# Nanobody design against a greasy patch on an alkyltransferase-family protein

The target is a methylated-DNA--protein-cysteine methyltransferase from Alteromonadales, possibly one domain of it. The site is largely hydrophobic: L28, F31, P32, I106, L107, I109, P110 and F111 offer grease and little charge. Scattered among them are polar features, namely K6, D27, S102 and the exposed backbone of the loops. A binder must therefore cover the oily surface while still satisfying the polar groups at its edges.

Target: MNKNEKIQYIARLIPSGKVATYGQVADLAGFPNGARMVGRALAAAPEGSQIPWHRIINSQGKISLPKDSNAYREQMERLRSEGVIITNGKIKMSEYCWHPDSATLILSIPF

The starting binder is a nanobody, numbered here sequentially along its chain.

Starting design: DVQLVESGGGLVQPGGSLRLSCAASESIESFLTLAWYRQGPGEQRELVAVILNSGMAGYADSVKGRFTISRDNAKNMVYLLMSNLRPEDTAVYYCNRRGGRPWGQGTQVTVSS

This is the structural model for those sequences.
């Protein structure tokens, strides 16, 4: 697996109705300080791969995309369809942040 | 190929502790994953602990809460701190990258009263 594929693998593990930060995904993929790599890996995803890019948000609990973009609207719609409440562009991370058992999860990652 | 040499094994009583070391012949800074495996008598080699370059770690259920994996990239070392050892922890312990070859000779840990 290349760097993008490793990050995309971790992204697929985020459950419906939960979110993860860019840094959390990078850390689980094994890349220190790799939050920017996550954005690039999601953009490089193969067409039709169905990677849940919408479940990844910034550390402030907000969507990073420009608010006037179609992609911002799409991410909002997908999160809301999964039951995520978004108020003034912000997600309550205490309720919606993905908290896997990382000790078990990391052992199961195939890379 | 990177050479990995395990050390620090020995005979210890149940409830005791040991720290295993793994010295690499080359820089480990670029290795995304490093791991400890073990092979008990008549058993297959099993994955015990994994440490990512990000510092995150994973553990087999049988050792969770008792073992701690760490890495020191500056010294090219990987460690396994084993606490509250049990007779079933008796095995030859190996360090490697995940999916890596070749295997070192390992270091014997024996837990016996």

In the starting model, binder L32 (CDR1) lay against target K6, G30, F31 and F111. In CDR2, L52 and M56 covered L28 and I106, while the S54 side chain hydrogen-bonded to the backbone of D27. In CDR3, R98 reached the backbone of I106, L107 and I109. Structures and outcomes alike are computed; no experiment stands behind them.

## Round 1: A57I + R98K + G99N

This triple mutation, one change in CDR2 and two in CDR3, scored above the starting design and became the template. K98 kept the side-chain hydrogen bonds of R98 to the backbone of target I106, L107 and I109, and added contact with F111. N99 hydrogen-bonded to the backbone of P110, where G99 had made no steady contact. Position 57 only grazed S102, A103 and I106 before and after. Asparagine's polar side chain probably helped, since glycine has none, but the three shares cannot be separated.

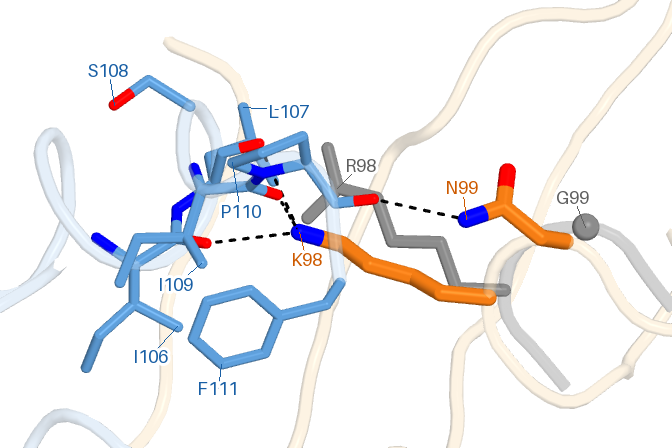
Close-up of R98K and G99N, with the old side chains gray, the new ones orange and target residues I106, L107, S108, I109, P110 and F111 blue. Each close-up shows one of several predicted models, with close polar atoms joined by dashes; some don't hold up in repeat predictions, and the text doesn't count them.

## Round 2: L32S

Shortening this CDR1 residue gave a poorer predicted binder, and the template stayed. L32 had rested against target K6, G30 and F31; S32 kept only a hydrogen bond to K6. The likely reason is size and polarity: serine covers less of the oily surface than leucine.

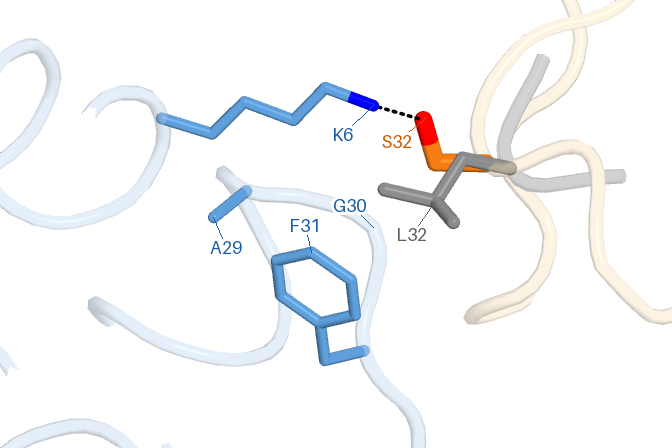
Close-up of L32S beside target residues K6, A29, G30 and F31.

## Round 3: M56I

This CDR2 mutation scored below the template and was not carried forward. I56 held the contacts of M56 with target D27, L28 and I106 and even added S102. Elsewhere, L32 lost its contact with G30. The local contacts do not explain the drop.

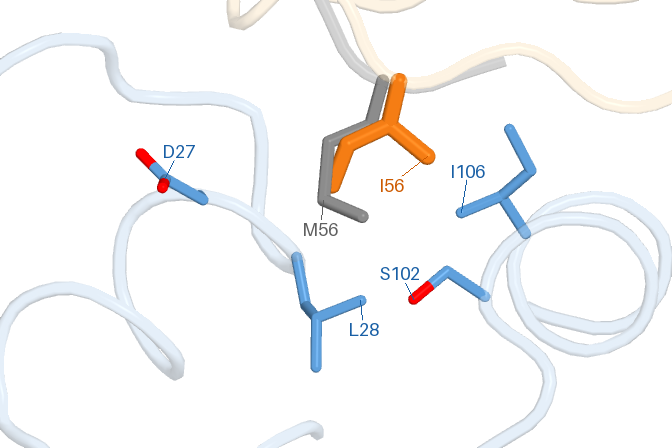
Close-up of M56I beside target residues D27, L28, S102 and I106.

## Round 4: T33A

Trimming this CDR1 residue was predicted to improve binding, and A33 entered the template. T33 had only brushed target F111, and A33 made no steady contact, so the small side chain probably gave up little. Away from the mutation, the backbone of Y59 regained a hydrogen bond with the backbone of A103, lost in round 1, and the K98 side chain gained one to the backbone of F111.

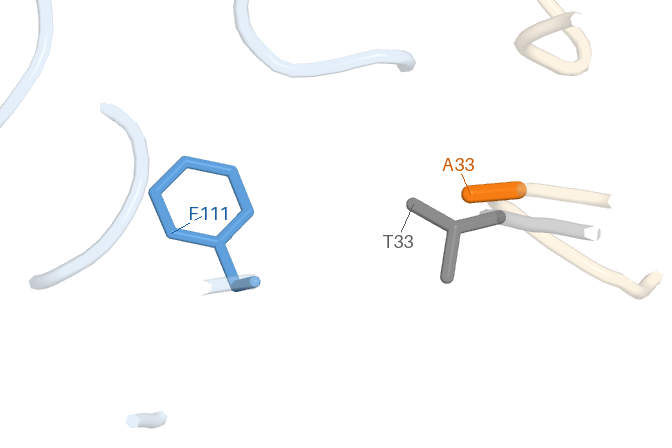
Close-up of T33A beside target residue F111.

## Round 5: G58F

Placing a large aromatic ring at this CDR2 position gave a far poorer predicted binder, so G58 stayed. The glycine had sat lightly against target S102, A103, I106 and L107. The model offered no trustworthy placement for F58. A likely reason is size: a spot filled by glycine may have no room for a side chain.

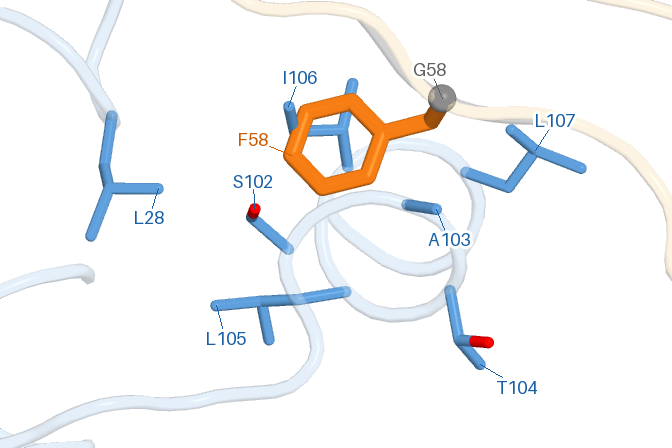
Close-up of G58F, laid onto the earlier design's pose, beside target residues L28, S102, A103, T104, L105, I106 and L107.

## Round 6: L32S + M56I + I57P

Together, these CDR1 and CDR2 mutations scored far below the template, which was kept. S32 again swapped contacts with target K6, G30 and F31 for a hydrogen bond to K6. I56 kept D27 but lost L28 and I106, while P57 grazed the same residues as I57. L52 and S54 also lost contact with G30. The shrinking hydrophobic contact probably contributed, though no single mutation can be blamed.

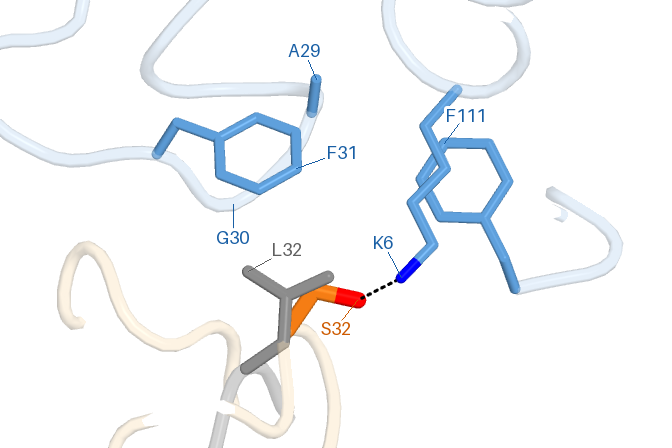
Close-up of L32S beside target residues K6, A29, G30, F31 and F111.

## Round 7: L52A + I57S

This CDR2 pair was predicted to impair binding severely, and the template was unchanged. L52 had lain against target G30 and I106, and I57 had lightly met S102, A103 and I106. Neither replacement could be placed with confidence. Both swaps remove hydrophobic bulk facing an oily surface, which is a plausible reason, but the pair leaves their separate effects unknown.

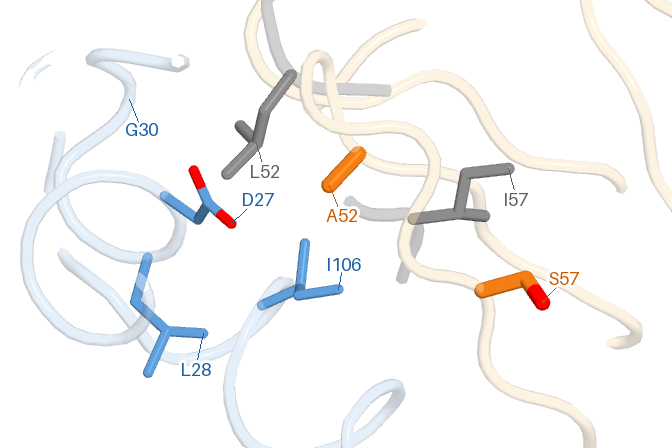
Close-up of L52A and I57S beside target residues D27, L28, G30 and I106.

## Round 8: N99S

At this CDR3 position, serine scored below asparagine, and N99 was retained. In this template N99 met target P110 only lightly; S99 touched F111 instead, just as lightly. A33 and L52 picked up contact with F111, but L32 lost G30, Y59 lost its backbone pairing with A103, and K98 lost its hydrogen bond to the backbone of I106. Serine's shorter side chain may simply reach less well.

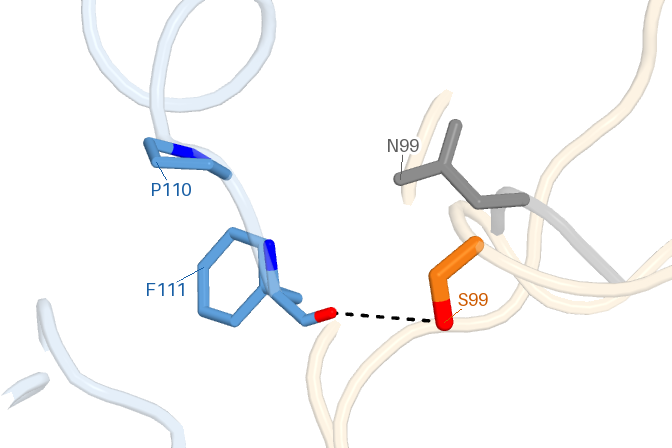
Close-up of N99S beside target residues P110 and F111.

## Round 9: L32P + A33S + K98R

This combination of two CDR1 mutations and one in CDR3 was a far poorer predicted binder than the template, which stood. P32 still met target G30 and F31 but lost K6. S33 gained a side-chain hydrogen bond to the backbone of F111. R98 kept hydrogen bonds to the backbone of I106 and I109, exchanged F111's for L107's, and lay against the F111 side chain. Meanwhile L52 and S54 lost G30, and K64 lost its salt bridge with D101. The losses were spread too widely to assign to one change.

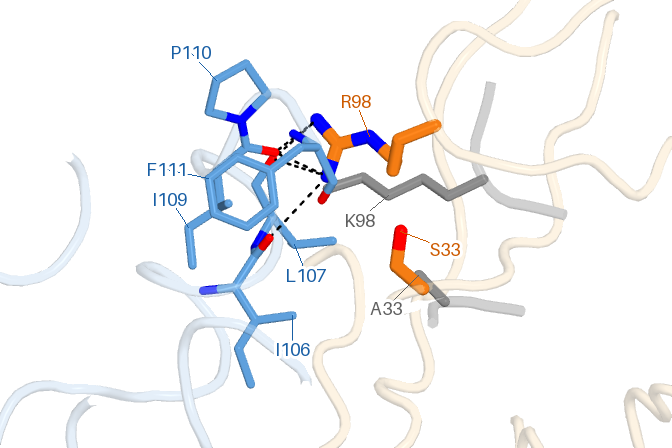
Close-up of K98R and A33S beside target residues I106, L107, I109, P110 and F111.

## Round 10: S54Q + M56R + N99S

Two CDR2 mutations and one in CDR3 together scored far below the template, and none was kept. S54 had hydrogen-bonded to the backbone of target D27 and touched G30; M56 had covered D27, L28 and I106; N99 had grazed P110. None of the new side chains had a dependable position. Arginine's charge is probably a poor substitute for methionine beside L28 and I106, but the other two changes may matter as much.

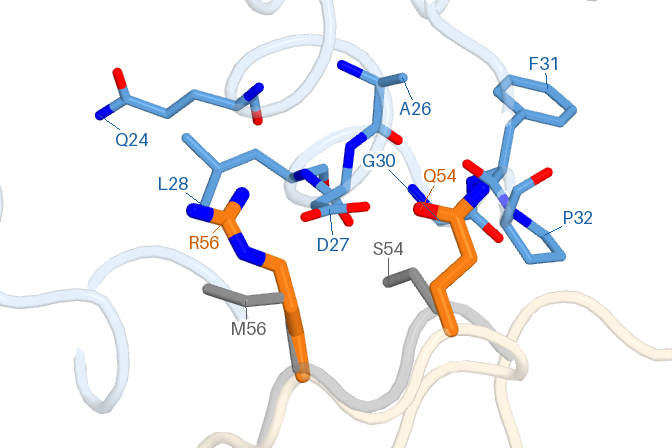
Close-up of M56R and S54Q, laid onto the earlier design's pose, beside target residues Q24, A26, D27, L28, G30, F31 and P32.

## Round 11: F31I + L32S

This CDR1 pair scored above the template and replaced it. Neither F31 nor I31 made steady contact with the target. S32 hydrogen-bonded to target K6 and, unlike in round 2, stayed against G30 and F31. Some contacts disappeared: the backbone pairing of Y59 with A103, and the links from K64 to D101 and T104. The contacts do not account for the gain. L32S alone had scored lower in a template that still carried T33, so the benefit depends on context, and F31I's share is unproven.

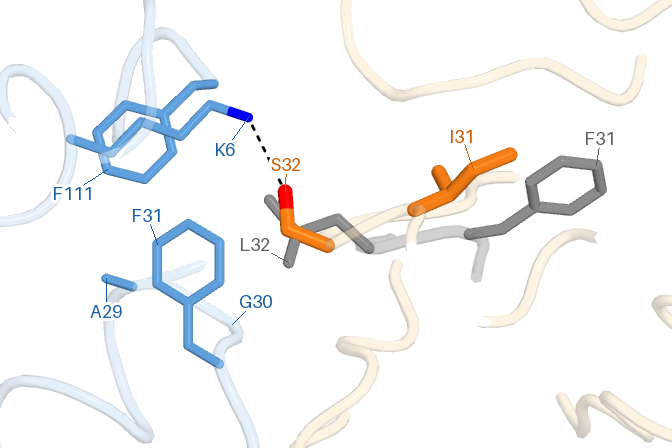
Close-up of L32S and F31I beside target residues K6, A29, G30, F31 and F111.

## Round 12: S32K + L52W + N53D

One CDR1 mutation and two in CDR2 were together predicted to impair binding by a wide margin, leaving the template as it was. S32 had bonded to target K6, L52 had covered L28, G30 and I106, and N53 had leaned on P32. No replacement had a reliable position. Lysine at 32 would bring a second positive charge near K6, a probable source of repulsion, though the other mutations could also be responsible.

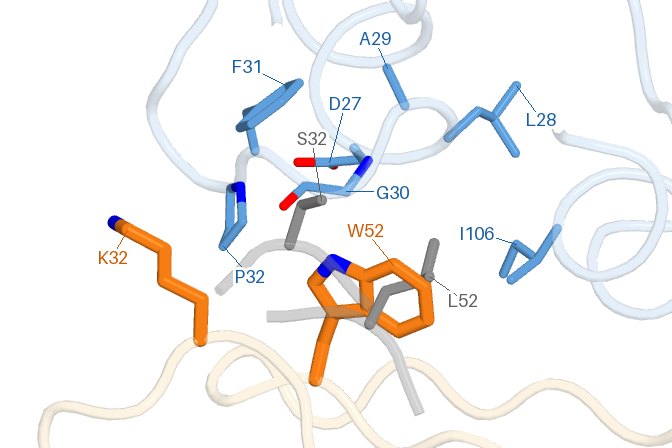
Close-up of L52W and S32K beside target residues D27, L28, A29, G30, F31, P32 and I106.

## Round 13: M56I

On the template now carrying I31 and S32, this CDR2 mutation gave a better predicted binder and was carried forward. M56 had been touching only target D27 and L28; I56 kept both and added S102 and I106. The wider hydrophobic contact with I106 is a plausible reason. In round 3, M56 already touched I106, so there was less to gain there.

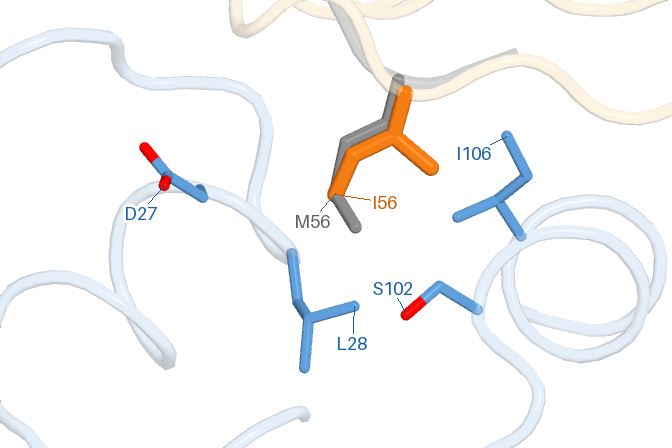
Close-up of M56I beside target residues D27, L28, S102 and I106.

## Round 14: L52Y + K98F

With aromatic residues in CDR2 and CDR3, the design scored far below the template, and both mutations were dropped. L52 had covered target L28, G30 and I106. K98 had hydrogen-bonded to the backbone of I106, I109 and F111 while lying against L107 and F111. Neither aromatic could be placed reliably. Phenylalanine's side chain cannot form the hydrogen bonds of lysine, which probably hurt, but L52Y came with it.

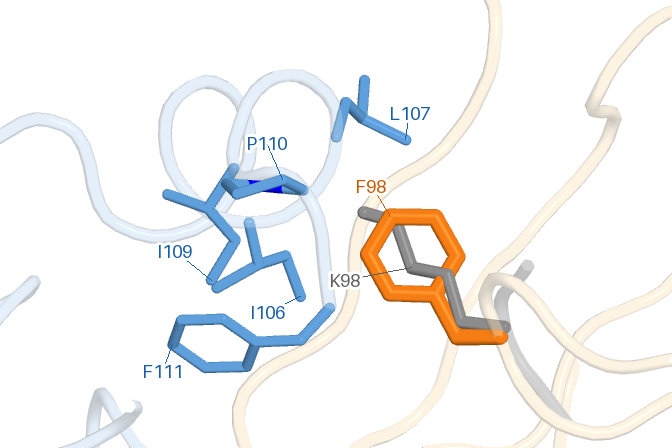
Close-up of K98F, laid onto the earlier design's pose, beside target residues I106, L107, I109, P110 and F111.

## Round 15: S30G

This CDR1 mutation scored level with the template and was not adopted. Neither S30 nor G30 of the binder made steady contact with the target, which fits the absence of any clear effect.

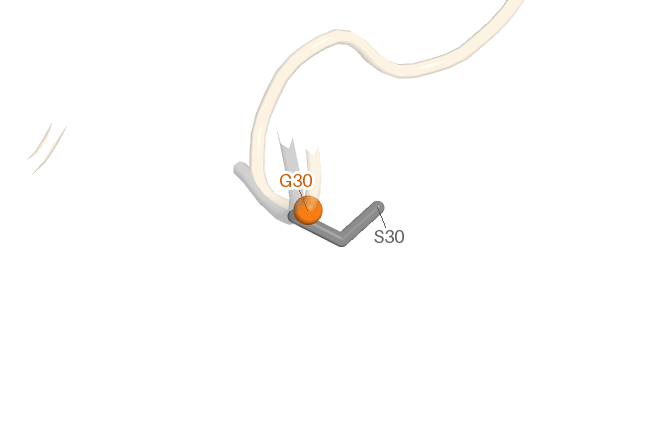
Close-up of S30G, where no target residue is close enough to be drawn.

## Round 16: G58N

Asparagine at this CDR2 position was predicted to impair binding greatly, so the glycine remained. G58 had lightly met target A103, I106 and L107, and N58 had no credible placement. As with phenylalanine in round 5, added size is the likely problem: a polar side chain fared no better than an aromatic one.

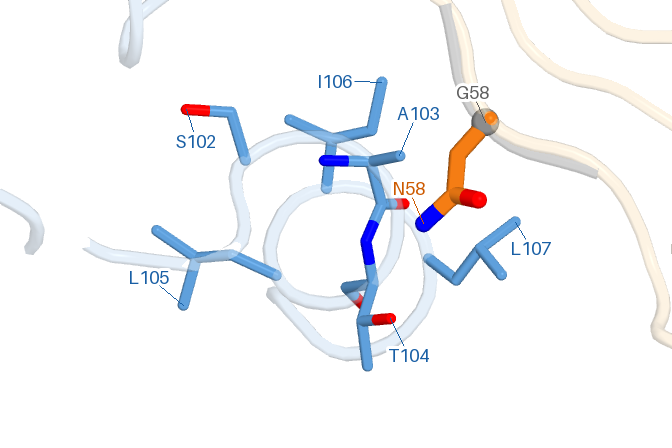
Close-up of G58N, laid onto the earlier design's pose, beside target residues S102, A103, T104, L105, I106 and L107.

## Round 17: S32A

Removing the hydroxyl from this CDR1 residue left the score essentially unchanged, and S32 stayed in the template. A32 lost the hydrogen bond to target K6 and the contact with F31, keeping only G30; S54 lost its contact with G30. The bond to K6 therefore seems to add little to the prediction.

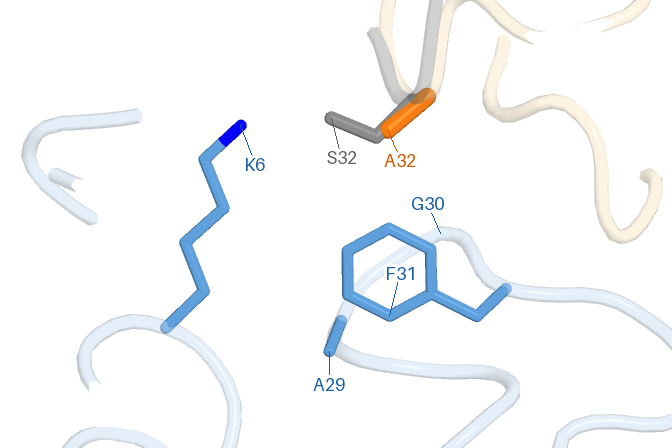
Close-up of S32A beside target residues K6, A29, G30 and F31.

## The best design

The best design was the template set in round 13. It carries F31I, L32S, T33A, M56I, A57I, R98K and G99N, and scored far above the starting design, with a confidently predicted interface.

Final design: DVQLVESGGGLVQPGGSLRLSCAASESIESISALAWYRQGPGEQRELVAVILNSGIIGYADSVKGRFTISRDNAKNMVYLLMSNLRPEDTAVYYCNRKNGRPWGQGTQVTVSS

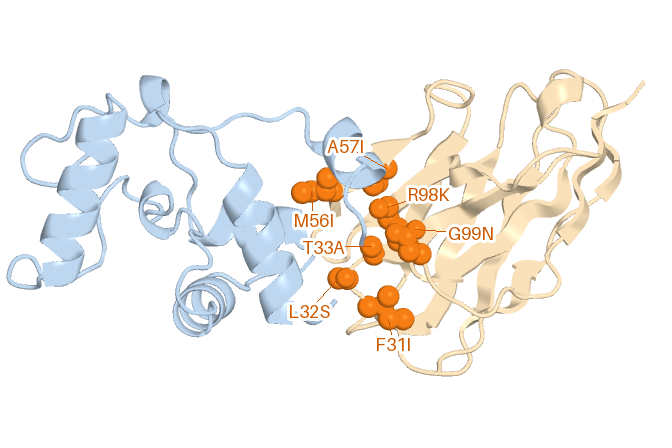
The whole final complex, with the target pale blue, the binder pale orange and the side chains that differ from the start shown as orange spheres.

## What this target wants from a binder

The predictions favor a hydrophobic CDR2 centered on L52 and I56, covering target L28 and I106, with V50 and framework L47 adding contact at I106 and L107. At 52, alanine, tryptophan and tyrosine all appeared in much poorer designs, always with other mutations, so leucine is the safer choice rather than a proven need. At 56, isoleucine helped only after CDR1 had changed; arginine is best avoided, though it was tried only in company.

Around this core, small polar side chains suit the edges: S54 for the backbone of D27, N53 beside P32, and N99 for the backbone of P110. Only N99 has support from a single mutation, against serine. Position 98 favors a long, positively charged side chain that can reach the backbone from I106 to F111. Lysine is in the best design, but arginine was never compared with it alone.

In CDR1, keep 33 small: alanine outscored threonine. Serine and alanine were equivalent at 32 once I31 was present, while a lysine facing K6 is a risk. The clearest warning concerns G58, where both larger residues, each tested alone, were predicted to be very damaging. Leave it as glycine, and retest CDR1 and CDR2 mutations whenever their neighbors change.